The target is superoxide dismutase [Cu-Zn].

Target sequence: MVNAIAVLQGAAAAVFGYVSFHQCGPNDSTAIFANLTGVPPGKHGLHVHQYGDLTNGCDSLGGHYNPFNHTHGGPTDKIRHVGDFGNVEVGEDGTAIFKLNMENVNLLGPHSIIGRGVVLHSGEDDLGQGDSPDSKTTGNAGTRLACGVIGFPSETTN

Starting binder sequence: DEDEEEDEEEMEEMMEMFTEEELEVIEETYEQAKKVIGKRLARRQMMMQMRYHVANPKARKARLKHARRVAAQ

Predicted starting complex, target first:
């Protein structure tokens, strides 16, 4: 049973909150939960990025974490990046509450997302179904509104 | 300590800008976040949420409308 947490904050925006992860055992699905405030209305892509490097804000996190050399897709696609979590839908109140269970997202082992980045994007992820080549890499989700690094929570988070 | 006092004063000033009903909604979000990210970061999220609503009156109205709808159920 493993938990992980990323606190997300924006470089210049009012977005703040967290993404949490829970996995019972190896090869089990991972429960992903997000609670973010200050998010503009609309759909916003949420992805795991390769690095946990915040030395240049969200940009130093690099591209999507892609240990299997797949193209970008949606959360239910067999061919996708490990952290292709799809879209968080945000209403007029600017609050993003998101819950997803995903296969092949691991908190331990060689392809663990621990130490990697999480990014909430400015725009809608086209889930690999757009008309441009970028659909297969970034999903055309736009700029990076908020980001954080995935780590193990301390026992005080309860 | 000086930075913490300034933050507390800003929080108090910000809270005065909201109605009691709005503050109850904000506190609910705070209590949920506190269980996951702890008191300090949950207070930061609460402050940033209030700043967002001051700057975005439509979002502020939508939050209260949603809360009233849920409470009527």
């Amino acid at each position: 049973m493993v938990n992980a947490i990323a606190v997300l904050q924006g470089a210049a925006a009012a977005v703040f909150g967290y993404v949490s992860f829970h996995q019972c055992g190896p090869n089990d699905s991972t429960a992903i939960f997000a609670n973010l405030t200050g998010v503009p209305p609309g759909k916003h892509g949420l992805h795991v990025h390769q690095y946990g490097d915040l030395t240049n804000g969200c940009d130093s996190l690099g591209g999507h974490y892609n240990p299997f050399n797949h193209t970008h897709g949606g959360p239910t696609d067999k061919i996708r990046h490990v952290g292709d979590f799809g879209n968080v839908e945000v209403g007029e109140d600017g609050t993003a509450i998101f819950k997803l269970n995903m296969e092949n997202v691991n908190l331990l082992g060689p392809h663990s997302i621990i130490g990697r980045g999480v990014v909430l994007h400015s725009g809608e992820d086209d889930l690999g179904q757009g008309d441009s080549p970028d659909s297969k890499t970034t999903g055309n989700a736009g700029t990076r509104l908020a980001c954080g690094v995935i780590g193990f929570p301390s026992e005080t988070t309860n | 300590d000086e930075d913490e006092e300034e933050d507390e004063e800003e929080m108090e000033e910000m809270m005065e800008m909201f109605t009691e009903e709005e503050l109850e909604v904000i506190e609910e979000t705070y209590e949920q976040a506190k269980k996951v990210i702890g008191k300090r970061l949950a207070r930061r999220q609460m402050m940033m949420q209030m700043r967002y609503h001051v700057a975005n009156p439509k979002a502020r109205k939508a939050r209260l409308k949603h809360a009233r709808r849920v409470a009527a159920q």

All structures and outcomes described here come from computed predictions, and no affinity has been measured.

The first mutant is Q32E, and its predicted binding is about unchanged relative to the starting design. Binder position 32, on helix 2, only grazes target Y18 as either glutamine or glutamate. With so little contact, the added negative charge seems to have little to act on. The starting design remains the current lead.

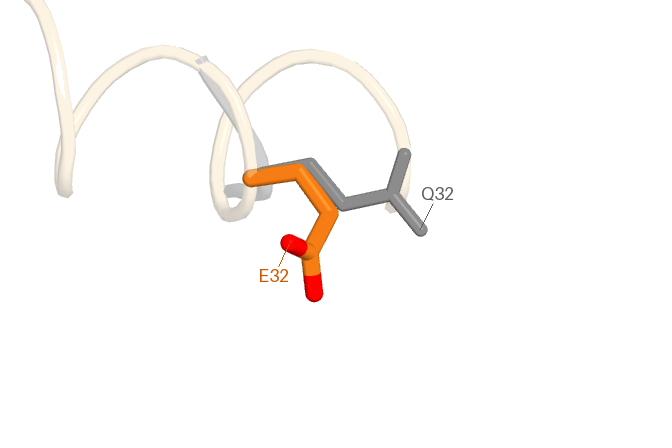
Close-up of Q32E with the old side chain in gray and the new one in orange; target residues, blue in these views, are too distant to appear here. The close-ups each come from a single predicted structure, whose polar contacts are dashed; the description keeps to bonds found in a majority of the models.

In this model, V36I/Q45R/Y52Q appears to leave the binder far worse at binding the target, and the mutant has no reliable pose. In the current lead, V36 on helix 2 rests on target Y18. On helix 3, Q45 hydrogen-bonds to the backbone of target F16 and N35 and packs against F16 and T37, while Y52 covers target A14 and G38. Adding a charge and removing a ring on this uncharged surface could both be costly, but the edits cannot be separated.

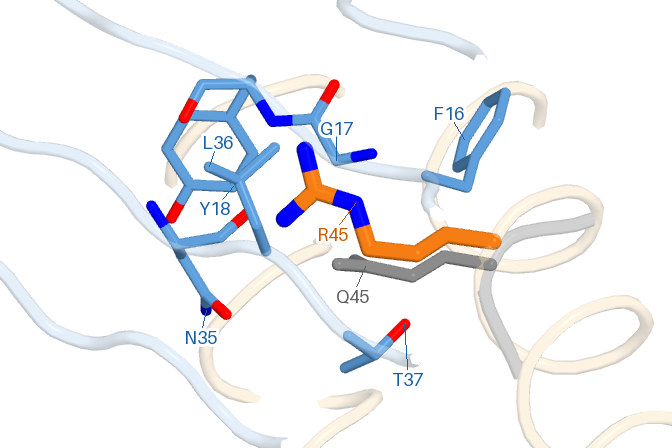
Q45R with the mutant laid onto the earlier design's pose, beside target F16, G17, Y18, N35, L36 and T37.

M48R probably leaves the binder holding the target less tightly. The methionine, on helix 3, packs against target A14 and F16. Arginine keeps the F16 contact and hydrogen-bonds to the backbone of target A13, but gives up A14. The new bond apparently does not make up for putting a charged group on a nonpolar patch.

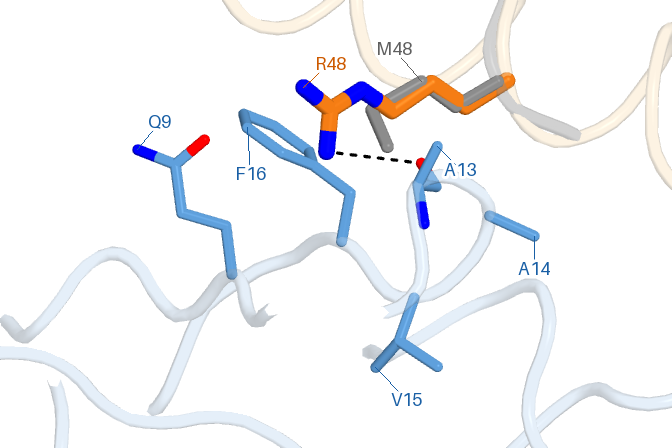
Close-up of M48R with target Q9, A13, A14, V15 and F16.

In the K35P mutant, predicted recognition of the target is improved over the current lead. The lysine, on helix 2, only brushes target T157 and N158, and the proline has no lasting target contact. Elsewhere, binder Q32 gains a hydrogen bond to target N35, while binder H53 loses its bond to the backbone of target D93. Proline restricts the backbone and may adjust how the end of helix 2 sits, so any benefit is likely indirect. This mutant becomes the current lead.

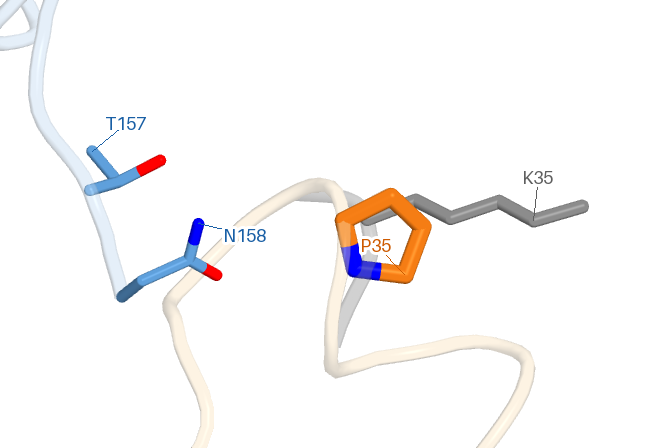
Close-up of K35P with target T157 and N158.

For A59H, the predicted binding is greatly weakened relative to the current lead. The alanine, on helix 4, lies against D93 in a target loop, and with histidine there the binder has no dependable pose. A methyl group can fit where helix and loop approach closely, and an imidazole ring plausibly cannot.

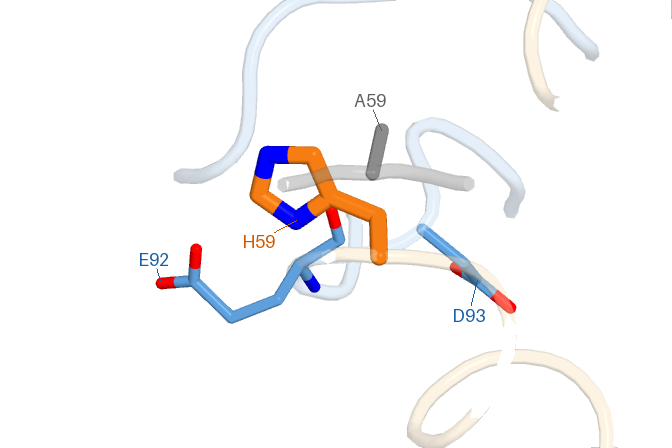
Close-up of A59H with target E92 and D93.

Q32E/Q45F/H66K appears, in the model, to make the binder better at binding the target. At binder position 45, phenylalanine trades the glutamine's backbone hydrogen bonds for broad packing across target F16, G17, Y18, N35, L36 and T37. Glycine has no side chain, so G17 likely leaves room for a ring to lie on the strands. On helix 4, K66 forms a salt bridge with target D93, where histidine had no regular contact.

Binder E32 loses the glutamine's bond to target N35 and only skims the surface. Meanwhile, binder Q49 gains a hydrogen bond to target T37, and H53 recovers its bond to the target D93 backbone. The ring and the salt bridge are both plausible contributors, though neither is isolated here. All three edits carry forward into the current lead.

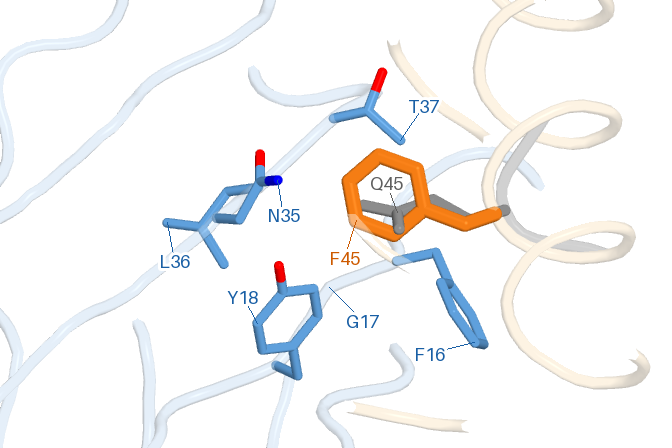
Close-up of Q45F with target F16, G17, Y18, N35, L36 and T37.

T29K probably leaves the binder gripping the target far less tightly. Neither threonine nor lysine at this helix 2 position stays in touch with the target. Binder I37 loses its packing on target I5, and Q49 its hydrogen bond to target T37, but these changes do not clearly explain so large a drop.

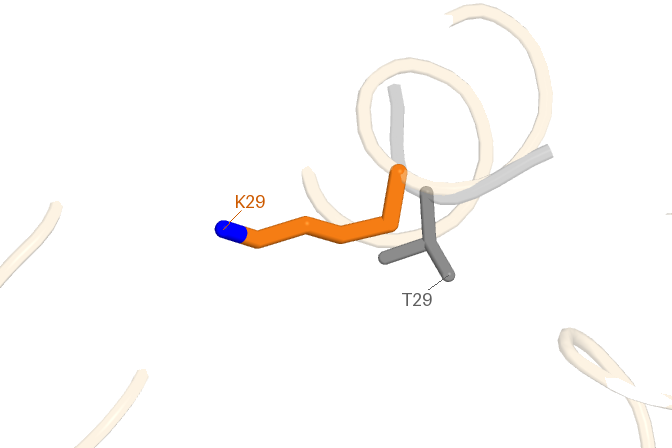
Close-up of T29K, with no target residue near enough to be drawn.

With A33L/K39R/R51Y, modelled recognition of the target is much poorer than in the current lead. On helix 2, A33 grazes target Y18, and leucine does little more, grazing Y18 and N35. Binder positions 39 and 51, on helix 3, make no consistent target contact before or after. Binder I37 again leaves target I5. The contacts offer little explanation, and no single edit can be blamed.

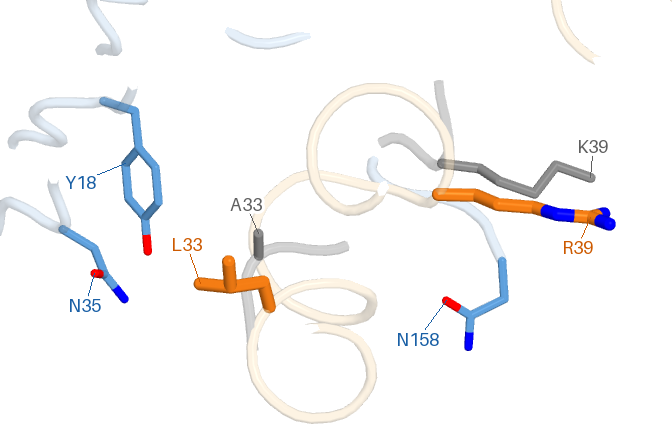
Close-up of A33L and K39R with target Y18, N35 and N158.

The prediction for A33R/A59S/K66E is sharply weakened binding relative to the current lead. No trustworthy pose emerges. K66E replaces the binder's salt-bridging lysine with an acid, which would be expected to repel target D93. A59S puts a hydroxyl into the close contact with that same residue, and A33R brings a long, charged side chain next to target Y18. Charge reversal is an attractive explanation, but it is not tested alone.

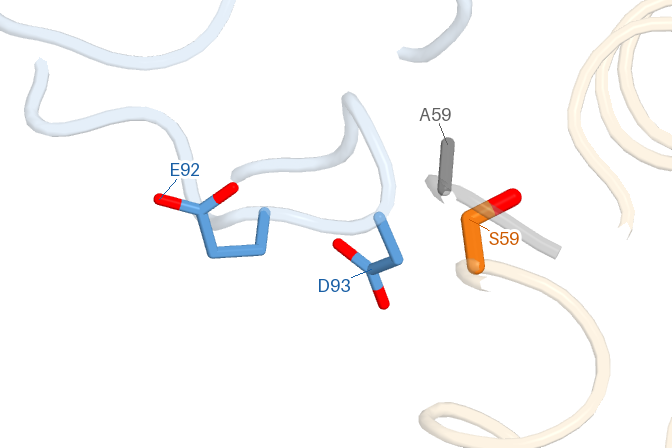
Close-up of A59S with target E92 and D93.

In this model, K34N/Y52Q/A59V appears to leave the binder much worse at binding the target. Binder position 34, on helix 2, stays clear of the interface. Y52 packs on target A14, G38 and G94, whereas glutamine retains only G38 of these and hydrogen-bonds to the backbone of G38 and V39. Binder V59 still touches target D93, but the pose shifts, and binder I37, Q49 and H53 lose their respective contacts with target I5, T37 and D93. Losing the ring, enlarging position 59, or both may unseat the binder.

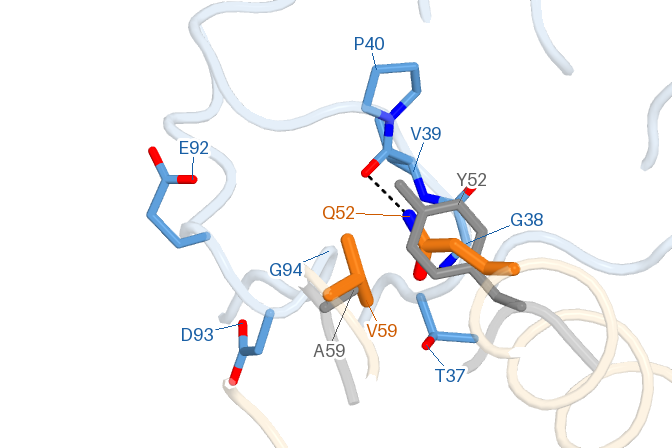
Close-up of Y52Q and A59V with target T37, G38, V39, P40, E92, D93 and G94.

E32D/V36F/A59R probably leaves the binder attached far less tightly, and its placement on the target is uncertain. The edits shorten a peripheral acid, replace the compact valine on target Y18 with a ring, and put a long side chain against target D93. Arginine could in principle pair with that aspartate, but A59H has already suggested that space there is limited. Crowding at binder position 36 may also contribute.

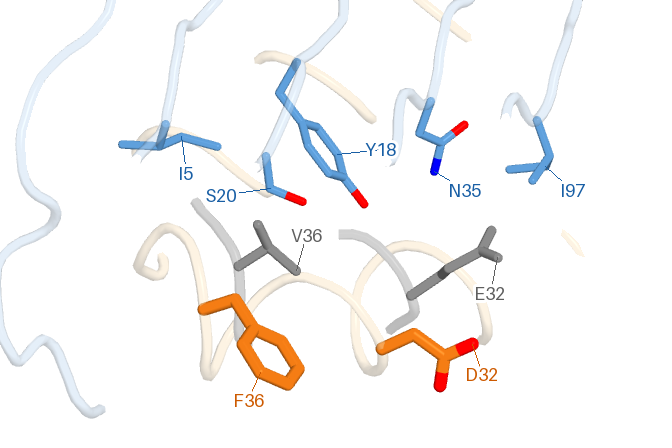
V36F and E32D with the mutant laid onto the earlier design's pose, beside target I5, Y18, S20, N35 and I97.

In the I37E/K39V/A59Y mutant, computed recognition of the target falls far below that of the current lead, again without a credible pose. Binder I37, on helix 2, packs against target I5 and Y18, a hydrophobic site likely to disfavor glutamate. Binder K39 has no lasting target contact to lose. Tyrosine at 59 brings another ring to the approach to target D93, so either I37E or A59Y could account for the result.

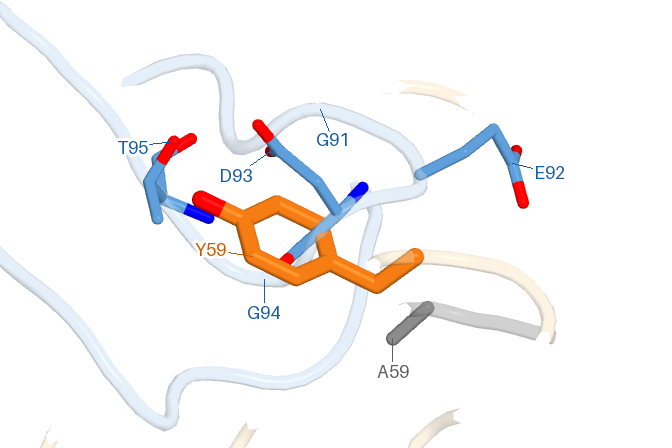
A59Y with the mutant laid onto the earlier design's pose, beside target G91, E92, D93, G94 and T95.

For A33D/K34P/F45Y, predicted binding is weakened relative to the current lead. Binder D33 hydrogen-bonds to target Y18 and N35, and P34 gains packing on target F33. Binder Y45 keeps target F16, G17 and Y18 but loses the phenylalanine's contacts with N35, L36 and T37. The pose shifts: binder V36 moves from target Y18 to N3, Q49 reaches target T95, and Y52 reaches target T37. The new contacts seem not to compensate for those lost, although the shift cannot be assigned to one edit.

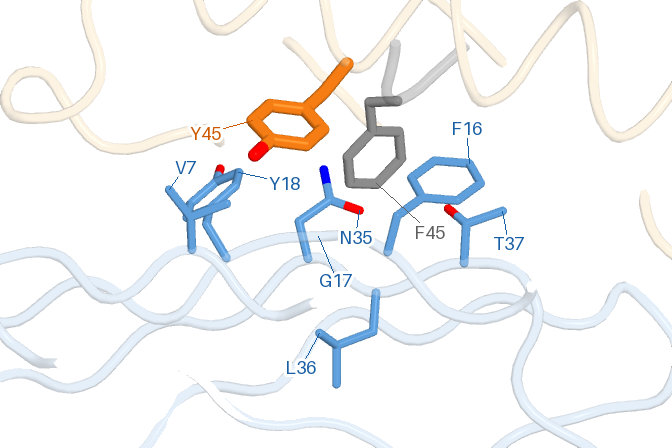
Close-up of F45Y with target V7, F16, G17, Y18, N35, L36 and T37.

A33V/R44K/M46I appears in the model to leave the binder better at binding the target. Binder V33 packs on target Y18, which alanine only grazed. On helix 3, K44 keeps the arginine's packing on target F16 and adds a hydrogen bond to target Q9, while position 46 stays out of contact. Binder I37 loses target I5 and F45 loses target L36, so neither contact looks essential. Fuller coverage of Y18 and the new bond may both help, but their shares are unknown. This mutant becomes the current lead.

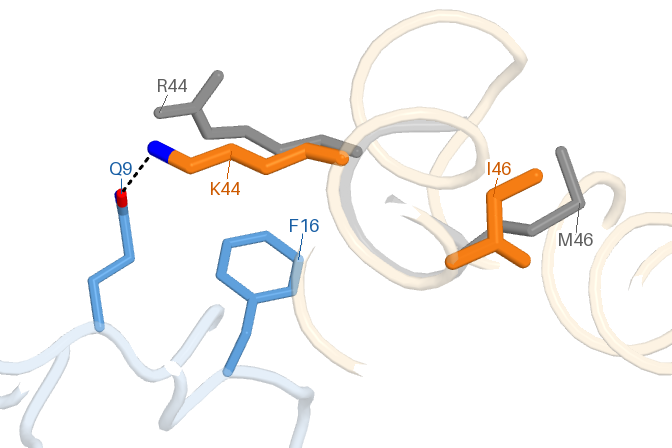
Close-up of R44K and M46I with target Q9 and F16.

F45L probably leaves the binder holding the target less tightly. The phenylalanine spans target F16, G17, N35 and T37, while leucine reaches only F16 and T37. Binder Y52 also loses its contact with target V39. Since both side chains are hydrophobic, this single edit suggests that the ring's breadth and flat shape matter.

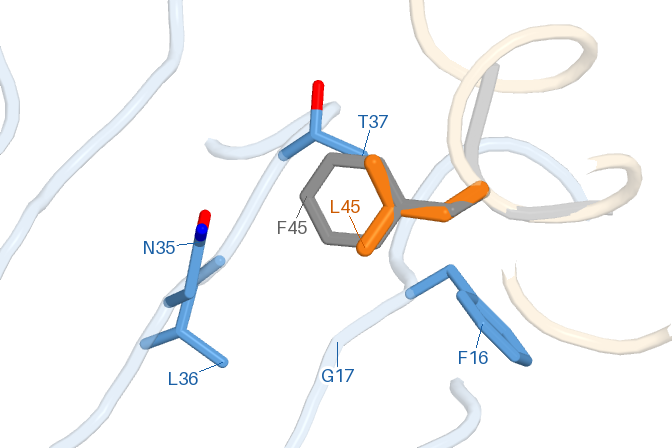
Close-up of F45L with target F16, G17, N35, L36 and T37.

With M48V, predicted recognition of the target is about equal to that of the current lead. Valine keeps the methionine's contacts with target A14 and F16 and adds V15 and T37. Binder F45 regains target L36, while Y52 loses target A14. Taken with M48R, this suggests that the site prefers a nonpolar side chain but tolerates different shapes. The current lead keeps M48.

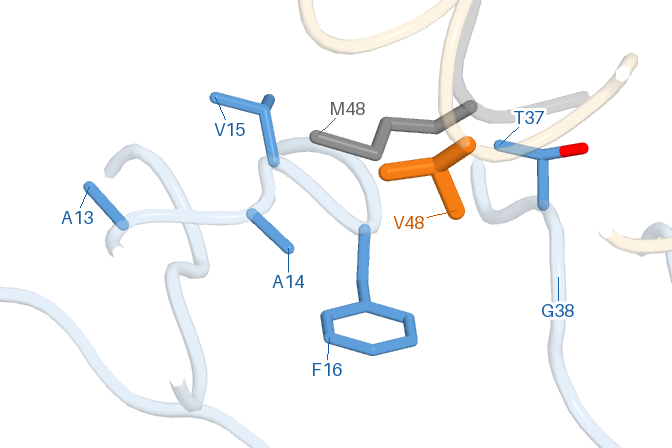
Close-up of M48V with target A13, A14, V15, F16, T37 and G38.

For E20P/T29K/A67G, the prediction is weakened binding relative to the current lead. Binder positions 20, on helix 2, and 67, on helix 4, remain away from the target. Binder K29 now hydrogen-bonds to target N35, as does E32, and F45 regains target L36. These gains do not explain the decline. Proline and glycine can destabilize helices, and T29K was unfavorable alone in an earlier lead, so several causes are possible.

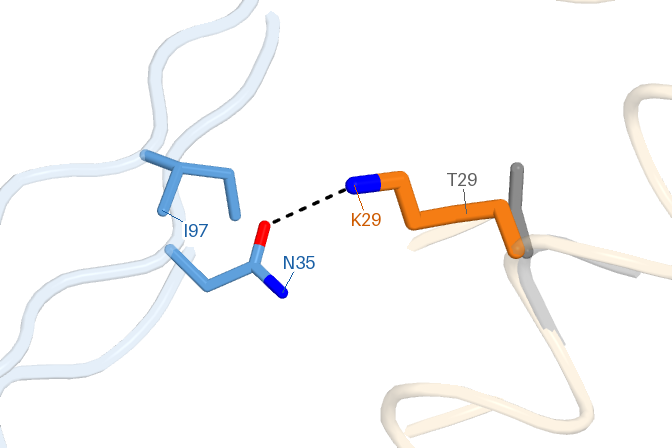
Close-up of T29K with target N35 and I97.

The best design overall is the lead obtained with A33V/R44K/M46I. It differs from the start by Q32E/A33V/K35P/R44K/Q45F/M46I/H66K, has a confidently modelled interface, and is predicted to bind far better than the starting design.

Final binder sequence: DEDEEEDEEEMEEMMEMFTEEELEVIEETYEEVKPVIGKRLARKFIMMQMRYHVANPKARKARLKKARRVAAQ

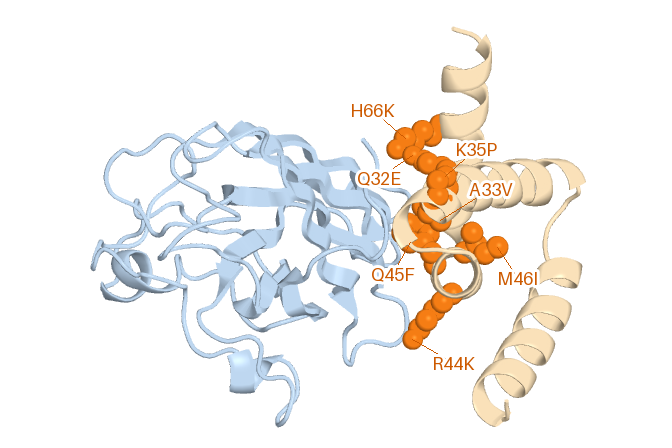
The whole final complex, with the target in pale blue, the binder in pale orange and the side chains that differ from the start as orange spheres.

The predictions favor a binder that covers the target's exposed strands with nonpolar side chains. Phenylalanine at binder position 45 lies across target F16, G17, N35 and T37, and is preferred to leucine. Around it, aliphatic V33, V36 and I37 cover target Y18, L41 meets target V7 and F16, and methionine or valine at 48 covers target A14 and F16. Binder Y52 extends this surface over the loops at target A14, G38, V39 and G94. At the edges, the favored design has hydrogen bonds from binder K44 to target Q9 and from Q49 to target T37.

At the acidic target loop, the predictions favor small side chains close in and positive charges nearby. Binder A59 and A62 rest against target D93, H53 bonds to its backbone, and R63 and K66 form salt bridges with it. Every mutant replacing A59 fares far worse, though only histidine is tested alone.

The predictions argue against bulk at binder position 59, arginine at 48 and lysine at 29. Less certainly, since these edits come only in combinations, they discourage charges at 37 or 45, an acid at 66 and loss of the ring at 52. They give no support to trading nonpolar packing for an extra hydrogen bond.